Biochemist: Our target is a bacterial mRNA interferase: MTNPFKLGEIYLVRFDPSVGKEYKKIRPGLIVQNENITSNYITVVPISSKIEHCKMPDILIERNGKNRLEFDSRIIVQQISSFDHSRFIKKIGAVSSPVLRQVRGYLRRHFLL

The starting binder is an antibody Fv: VH: DVQLQESGPGLVKPSQSLSLTCSVTGYSITDVVNWNWIRQFPGNKLEWMGYINDNGITYYNPSLKNRVSITRDTSKNQFFLKLNSVTAEDTARYYCTREEKDFQYWGQGTLVTVSA VL: DIVMTQSQKFMSTSVGDRVSITCKASQNVLRFLAWYQQKPGQSPKLLIYSATKRHTGVPDRFTGSGSGTDFTLTINNMKSEDLADYFCQQLLITPYTFGAGTKLELK

Predicted starting complex, target first:
């Protein structure tokens, strides 16, 4: 089974737990999972356009043609989560290598690795 | 300047397979977008058939009951539609499209008639 | 499947009129809604994306509004070249689905 979710890619992700046809909170999320690991659960960090709420250790990111974010945003690294792959709706872009290094740097320190 | 051009036979006999090619210029099919097939029936009804993404993963409209497959040749910058077991109800204009996050860029479309 | 409903199949209008075409989704599609214009013998052409944003080159008399389930395409100061079929499409959840279309006709 091929893993479609690559490290550093940005997906639209259904973050709210919902059942049936109820509306769902959908936001961009950054894939932070080792792409060589096959799993039904994908590890993601949410992205928010509410940059006025930016606080350490959030990482600011400017919108561009590669990440395809609608607005300048913040990567909320403290809200790292793992969700079933069915919550991942569509790929919209990817972050640059420097941004990914910042995110991974925080995660390394956070997990004492 | 991105262009999408459909090609293939315009006439297909019932029970055979419909095969179409989308040739893409000005944009790499391995870039981060979805590559779709959409058809328009007589009477103007539009039906999304499926897409292949930049990683080669496919998703299809369940209404096509597994008759559809979409493939690509990245070396030729082309992607393909195959629709099996066609009937007269498959007569339509077939479009290939480049899907951005929230809209489609359309090719010119090619008419395919299914008739004995 | 998300059903997209354009309740008016035909709309009679006159040059200079303000025309509103509606599209209703059976489920919340957020702003993942596009409007297309199609003239006879042509492929659909993008007018509005993200429910409200005009595509490059689209005259400012075309405006899109709404989010969630209820969407409207408005043409202010309708012109003869605006006589066409208009389709909405949701692009949030596959299978992507289209409205049945609204044809603008002269009175």
């Amino acid at each position: 089974m091929t893993n479609p979710f690559k490290l550093g890619e940005i997906y639209l992700v259904r973050f709210d737990p919902s059942v049936g046809k109820e509306y769902k909170k959908i936001r961009p999320g950054l894939i932070v999972q080792n792409e060589n690991i096959t799993s039904n659960y994908i590890t993601v960090v949410p992205i928010s356009s509410k940059i006025e709420h930016c606080k350490m250790p959030d990482i600011l990111i400017e919108r561009n043609g590669k990440n395809r974010l609608e607005f300048d945003s913040r990567i909320i690294v403290q809200q790292i989560s793992s969700f079933d792959h069915s919550r991942f709706i569509k790929k919209i872009g990817a972050v640059s290598s420097p941004v990914l290094r910042q995110v991974r740097g925080y995660l390394r320190r956070h997990f004492l690795l | 300047d991105v262009q999408l051009q459909e090609s293939g036979p315009g006439l297909v006999k019932p029970s055979q397979s419909l095969s179409l090619t989308c040739s893409v210029t000005g944009y790499s099919i391995t870039d981060v977008v979805n590559w779709n097939w959409i058809r328009q029936f007589p009477g103007n009804k539009l039906e999304w058939m499926g897409y292949i993404n930049d990683n080669g993963i496919t998703y299809y409209n369940p209404s096509l009951k597994n008759r559809v497959s979409i493939t690509r040749d990245t070396s030729k910058n082309q992607f393909f539609l195959k629709l099996n077991s066609v009937t007269a109800e498959d007569t339509a204009r077939y479009y290939c499209t480049r899907e951005e996050k929230d809209f489609q860029y359309w090719g010119q479309g090619t008419l395919v008639t299914v008739s004995a | 499947d998300i059903v997209m409903t354009q309740s008016q199949k035909f709309m009679s209008t006159s040059v200079g009129d303000r025309v509103s075409i509606t599209c209703k989704a059976s489920q919340n599609v957020l702003r993942f809604l596009a409007w297309y214009q199609q003239k006879p013998g042509q492929s659909p052409k993008l007018l509005i994306y993200s429910a409200t944003k005009r595509h490059t080159g689209v005259p400012d008399r075309f405006t899109g509004s709404g989010s969630g389930t209820d969407f409207t395409l408005t043409i202010n100061n309708m012109k003869s070249e605006d006589l066409a079929d208009y389709f909405c499409q949701q692009l949030l959840i596959t299978p992507y689905t289209f409205g049945a279309g609204t044809k603008l006709e002269l009175k």

Which site are we looking at?

Structural biologist: A set of strands and loops where hydrophobic Leu12, Ile26, Ile89 and Ile92 lie among charged residues such as Glu9, Arg68, Lys90 and Lys91. Target residues take no prefix, while H: and L: mark the binder's heavy and light chains, each numbered sequentially. All structures and outcomes here are computed predictions, untested by experiment.

Biochemist: What does H:Asp54→Gly do in CDR-H2?

Structural biologist: It ranks lower than the start. It removes a carboxylate and frees the backbone, but neither design is placed reliably on the target, so contacts can't explain the result.

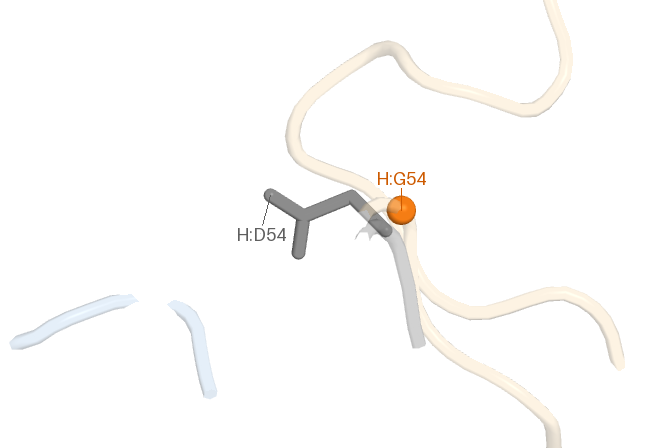
H:Asp54→Gly, with the old binder overlaid on the new pose: old side chains are gray, new ones orange and target residues blue, though none is close enough to appear here. Only one of the repeated predictions is pictured each time, with dashes for its possible hydrogen bonds; a bond that most other predictions lack is treated as absent in the text.

Biochemist: And H:Glu99→Trp, in CDR-H3?

Structural biologist: Predicted affinity decreases. A bulky ring replaces an acid, but the binding mode remains uncertain, and so does the cause.

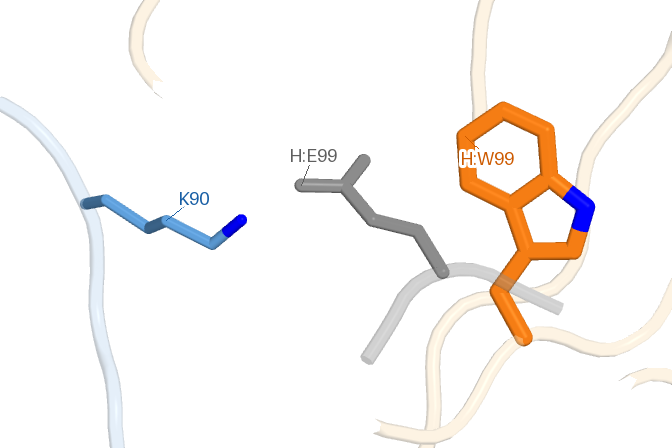
H:Glu99→Trp beside target Lys90.

Biochemist: What about H:Asp54→Trp?

Structural biologist: That also ranks lower, again without a trustworthy pose to interpret. The start remains the best design so far.

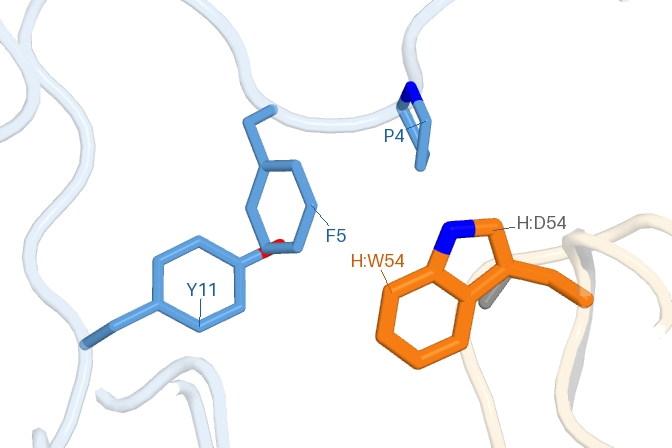
H:Asp54→Trp near target Pro4, Phe5 and Tyr11, with the old binder overlaid on the new pose.

Biochemist: How does H:Val32→Leu fare in CDR-H1?

Structural biologist: Predicted affinity increases greatly, and the mutation is carried forward. The binder now adopts a defined pose, with H:Leu32 resting against Lys91, Gly93 and Ala94 and making a backbone hydrogen bond to Arg68. Leucine reaches one carbon farther than valine, which probably lets it cover the shallow surface left by the target's small glycine and alanine.

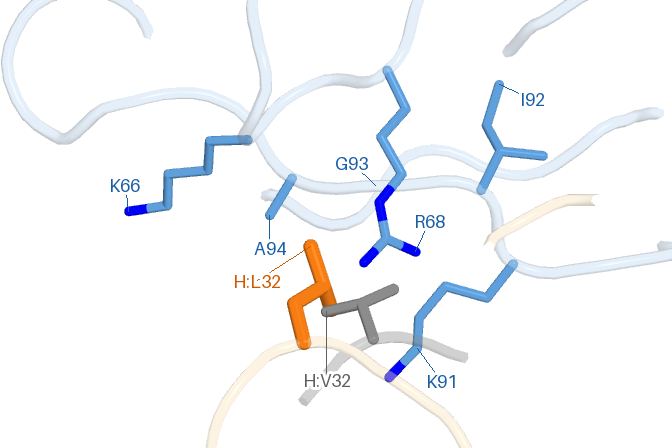
H:Val32→Leu among target Arg68, Lys91, Gly93 and Ala94.

Biochemist: Suppose H:Leu32→Glu comes with L:Tyr96→Trp, in CDR-L3.

Structural biologist: The pair is predicted to weaken binding sharply. No reliable pose remains to support the leucine's former packing or the hydrogen bond L:Tyr96 made to Lys90. Glutamate may be too polar for its patch, and tryptophan lacks the hydroxyl, but this design can't separate the two.

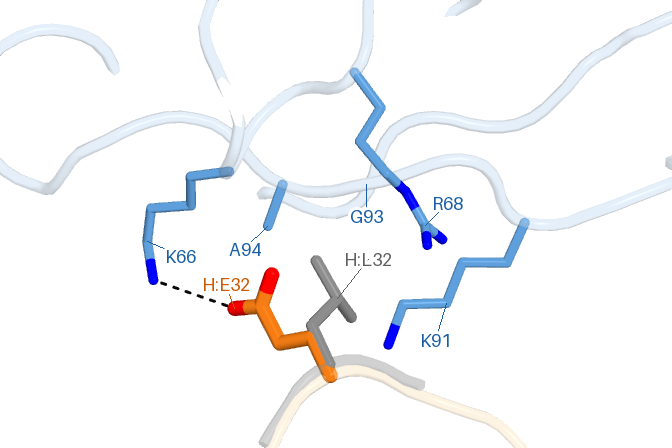
H:Leu32→Glu with target Arg68, Lys91, Gly93 and Ala94.

Biochemist: What happens with L:Leu30→Val, in CDR-L1?

Structural biologist: The design ranks lower. Leucine lies against Ile26, which the shorter valine only grazes. H:Lys101 also loses its packing against Arg68, and L:Phe32 against Lys90, suggesting that reach here helps seat other loops.

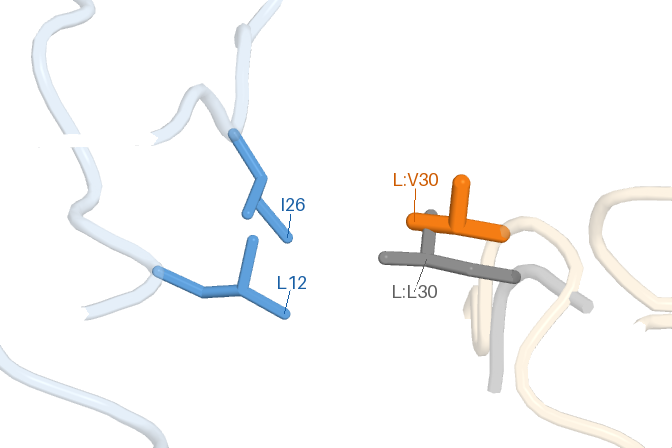
L:Leu30→Val near target Leu12 and Ile26.

Biochemist: And H:Asp54→Val?

Structural biologist: Predicted affinity decreases steeply. In the best design so far, H:Asp54 forms a salt bridge with Lys91, despite the like charge of Glu9 nearby. Valine can't make that bridge, and the pose becomes uncertain, so the attraction seems to outweigh the repulsion.

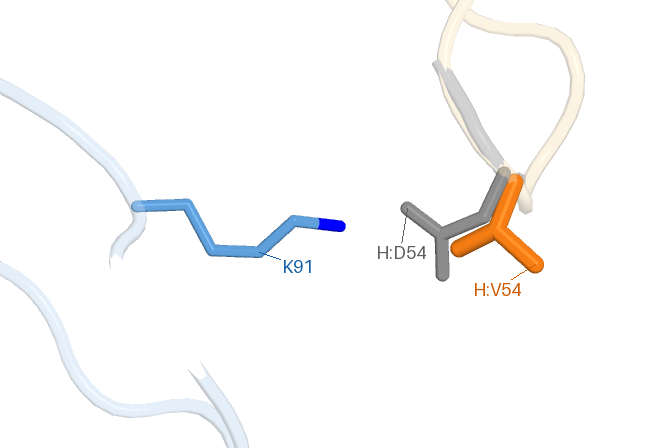
H:Asp54→Val beside target Lys91, with the variant overlaid on the earlier pose.

Biochemist: How about H:Leu32→Phe together with H:Glu100→Gly, in CDR-H3?

Structural biologist: That ranks far lower, with no dependable placement. Glycine gives up the salt bridge from H:Glu100 to Arg68, while phenylalanine may fit poorly where leucine sat. Either or both could be responsible.

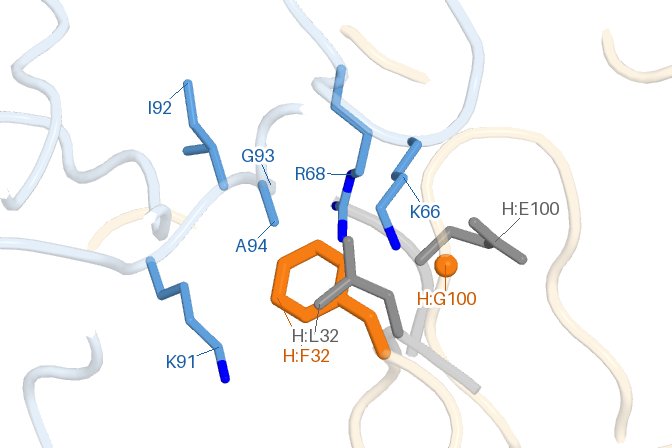
H:Leu32→Phe and H:Glu100→Gly with target Arg68, Lys91, Gly93 and Ala94.

Biochemist: What does L:Leu30→Tyr give?

Structural biologist: A large decrease in predicted affinity. Leucine offered Ile26 a compact nonpolar partner, and a ring with a polar tip may be hard to accommodate there. Without a credible new pose, that stays a guess.

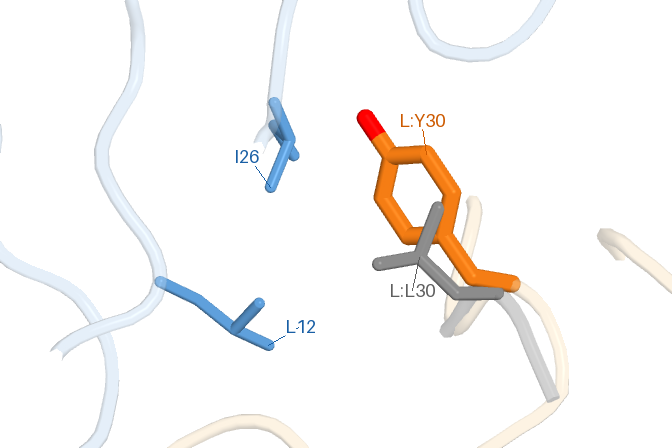
L:Leu30→Tyr near target Leu12 and Ile26, with the variant overlaid on the earlier pose.

Biochemist: And L:Leu30→Phe?

Structural biologist: It is predicted to weaken binding, though less than tyrosine. The ring keeps contact with Ile26 and reaches Tyr23 and Lys24, but H:Lys101 no longer lies against Arg68. The added bulk may gain local contacts at the expense of fit elsewhere.

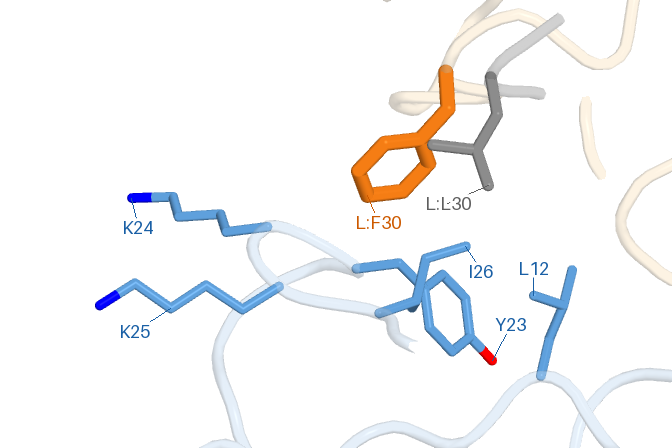
L:Leu30→Phe among target Tyr23, Lys24 and Ile26.

Biochemist: What if H:Leu32→Tyr is paired with L:Tyr96→Trp?

Structural biologist: The design ranks much lower and has no settled binding mode. Both side chains grow, one at the Gly93 and Ala94 patch and one at the hydrogen bond to Lys90, so this pair alone can't assign the blame.

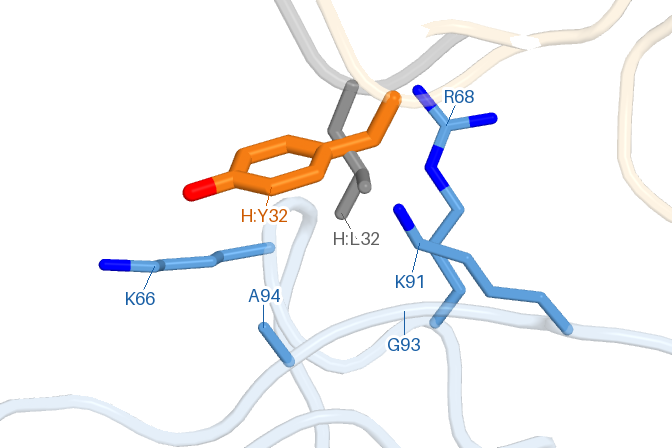
H:Leu32→Tyr with target Lys66, Arg68, Gly93 and Ala94.

Biochemist: Take H:Leu32→Asp with H:Ile57→Gln, in CDR-H2.

Structural biologist: Predicted affinity decreases greatly, and the placement becomes unreliable. H:Ile57 had rested against Thr2 and Pro4, so two hydrophobic packing residues turn polar at once. Burying polar groups is costly, which could apply at either position.

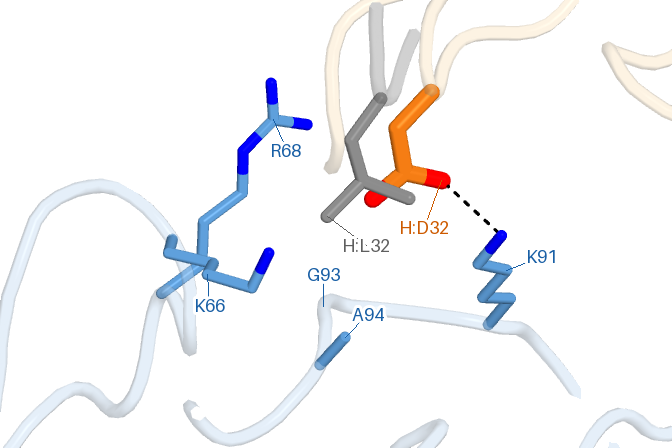
H:Leu32→Asp near target Arg68, Lys91, Gly93 and Ala94.

Biochemist: In CDR-L1, how does L:Phe32→Ser do?

Structural biologist: It ranks far lower. The phenyl ring sits against Leu12 and Lys90, whose long hydrocarbon stem can suit an aromatic partner. Serine is presumably too small and polar to substitute, and no clear pose emerges.

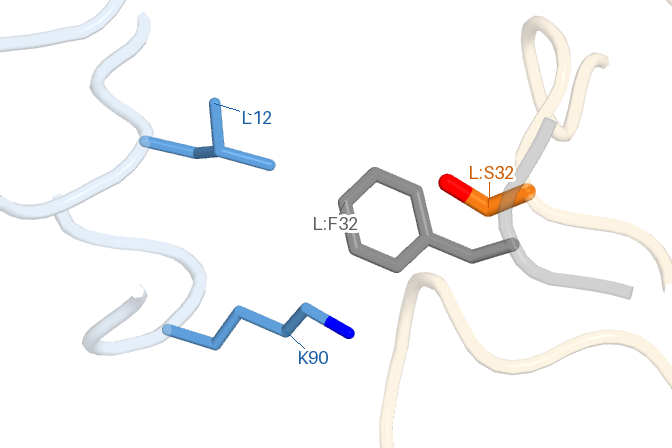
L:Phe32→Ser beside target Leu12 and Lys90.

Biochemist: And L:Phe32→Tyr?

Structural biologist: Predicted affinity decreases. The ring still meets Leu12 and Lys90, so the contacts don't explain it. Perhaps the hydroxyl sheds water without gaining a partner.

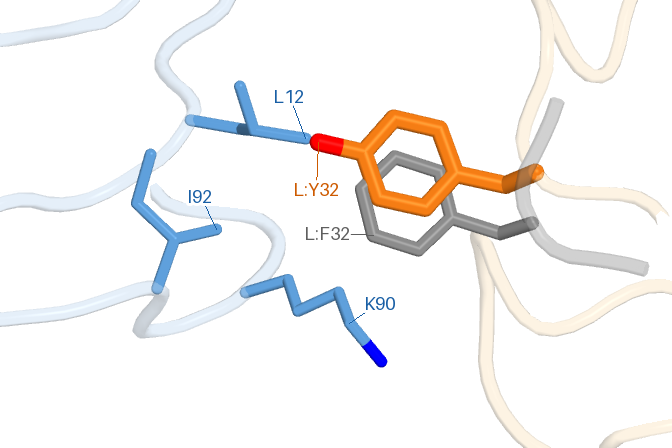
L:Phe32→Tyr with target Leu12, Lys90 and Ile92.

Biochemist: What about L:Ile93→Tyr, in CDR-L3?

Structural biologist: It is predicted to strengthen binding and joins H:Leu32 in the best design so far. Isoleucine only brushed Ile89, whereas tyrosine settles against it and hydrogen-bonds to Arg14. The longer side chain appears to close a gap.

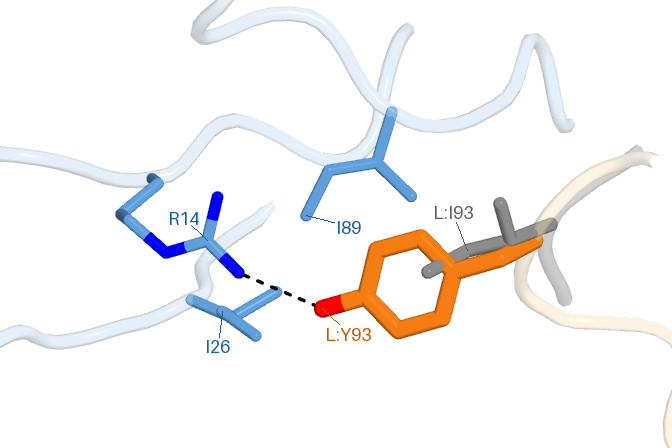
L:Ile93→Tyr among target Arg14, Ile26 and Ile89.

Biochemist: How does H:Leu32→Pro compare?

Structural biologist: It ranks lower. The backbone hydrogen bond to Arg68 survives, but the packing against Lys91, Gly93 and Ala94 disappears, suggesting that the leucine side chain itself matters. L:Lys53 also comes near Arg63, a potentially repulsive pairing.

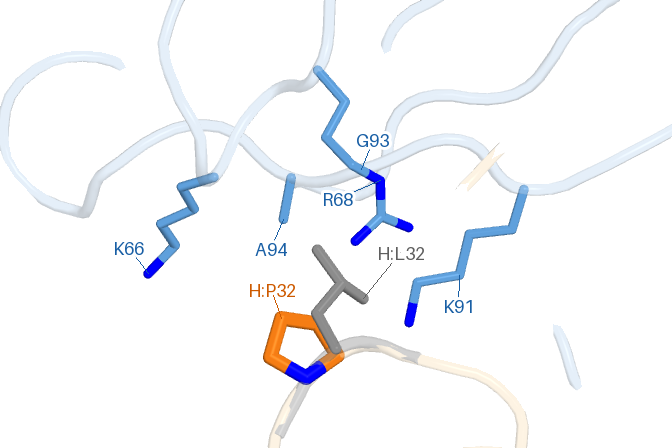
H:Leu32→Pro with target Arg68, Lys91, Gly93 and Ala94.

Biochemist: And H:Leu32→Tyr on its own?

Structural biologist: That is predicted to weaken binding. Tyrosine keeps the Arg68 bond and the Ala94 contact but trades Lys91 and Gly93 for Lys66, apparently a poorer fit. The loss is smaller than when L:Tyr96→Trp accompanied it, hinting that the tryptophan did harm, although the designs also differ at L:93.

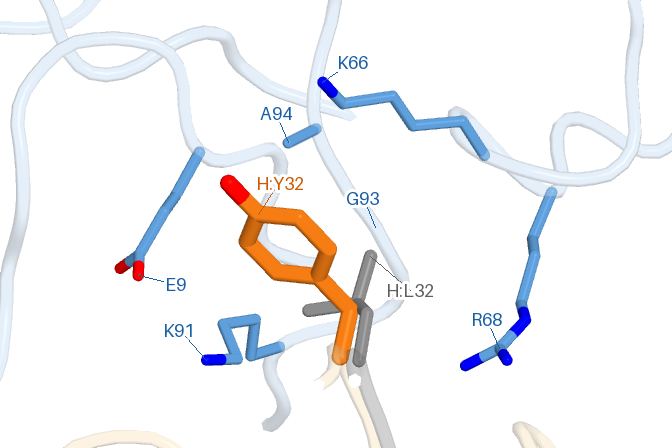
H:Leu32→Tyr near target Lys66, Arg68, Lys91 and Ala94.

Biochemist: What do H:Lys101→Arg and H:Gln104→Met do together in CDR-H3?

Structural biologist: Predicted affinity increases, and both are kept. Like the lysine, H:Arg101 hydrogen-bonds to the Arg68 backbone and lies against Arg68 and Ile92, though a backbone hydrogen bond to Lys90 is lost. Neither residue at H:104 touches the target consistently. The contacts don't account for the gain, and neither mutation can be credited alone.

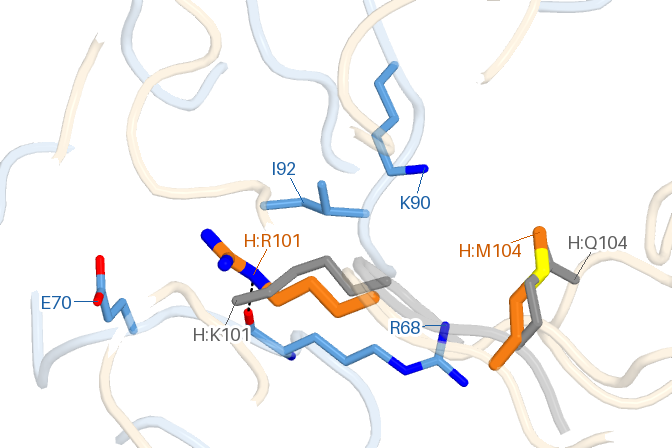
H:Lys101→Arg and H:Gln104→Met with target Arg68, Glu70, Lys90 and Ile92.

Biochemist: Which design is best overall?

Structural biologist: The one carrying H:Val32→Leu, H:Lys101→Arg, H:Gln104→Met and L:Ile93→Tyr. It ranks far higher than the start and has a confidently predicted interface. Its sequence is: VH: DVQLQESGPGLVKPSQSLSLTCSVTGYSITDLVNWNWIRQFPGNKLEWMGYINDNGITYYNPSLKNRVSITRDTSKNQFFLKLNSVTAEDTARYYCTREERDFMYWGQGTLVTVSA VL: DIVMTQSQKFMSTSVGDRVSITCKASQNVLRFLAWYQQKPGQSPKLLIYSATKRHTGVPDRFTGSGSGTDFTLTINNMKSEDLADYFCQQLLYTPYTFGAGTKLELK

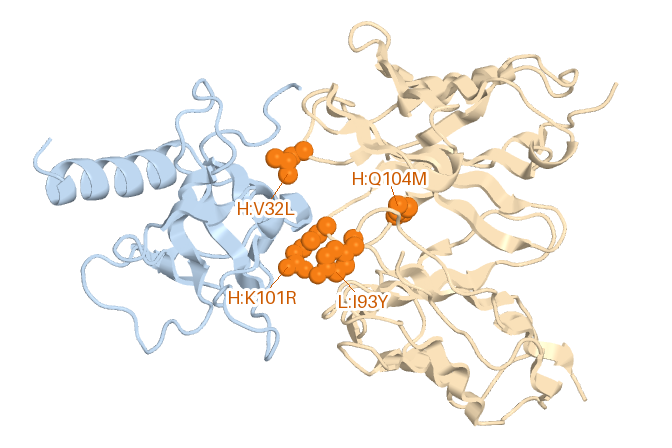
The final complex, with the target pale blue, the binder pale orange and side chains that differ from the start as orange spheres.

Biochemist: So what does this target want from a binder?

Structural biologist: The predictions favor closely sized hydrophobic side chains: leucine at H:32 over Gly93 and Ala94, leucine at L:30 against Ile26, and phenylalanine at L:32 against Leu12, Lys90 and Ile92. They also favor tyrosine at L:93, whose Ile89 packing persists in the final model although its Arg14 bond does not.

Around these, acids meet the target's positive charges: H:Asp54 pairs with Lys91, H:Glu99 with Lys90 and H:Glu100 with Arg68. L:Tyr96 adds a hydrogen bond to Lys90, L:Arg31 pairs with Glu70, and H:Arg101 is favored in combination with H:Met104. The predictions argue against removing those acids, making the packing residues polar, or swapping either leucine for something shorter or aromatic, even when a ring touches more of the target.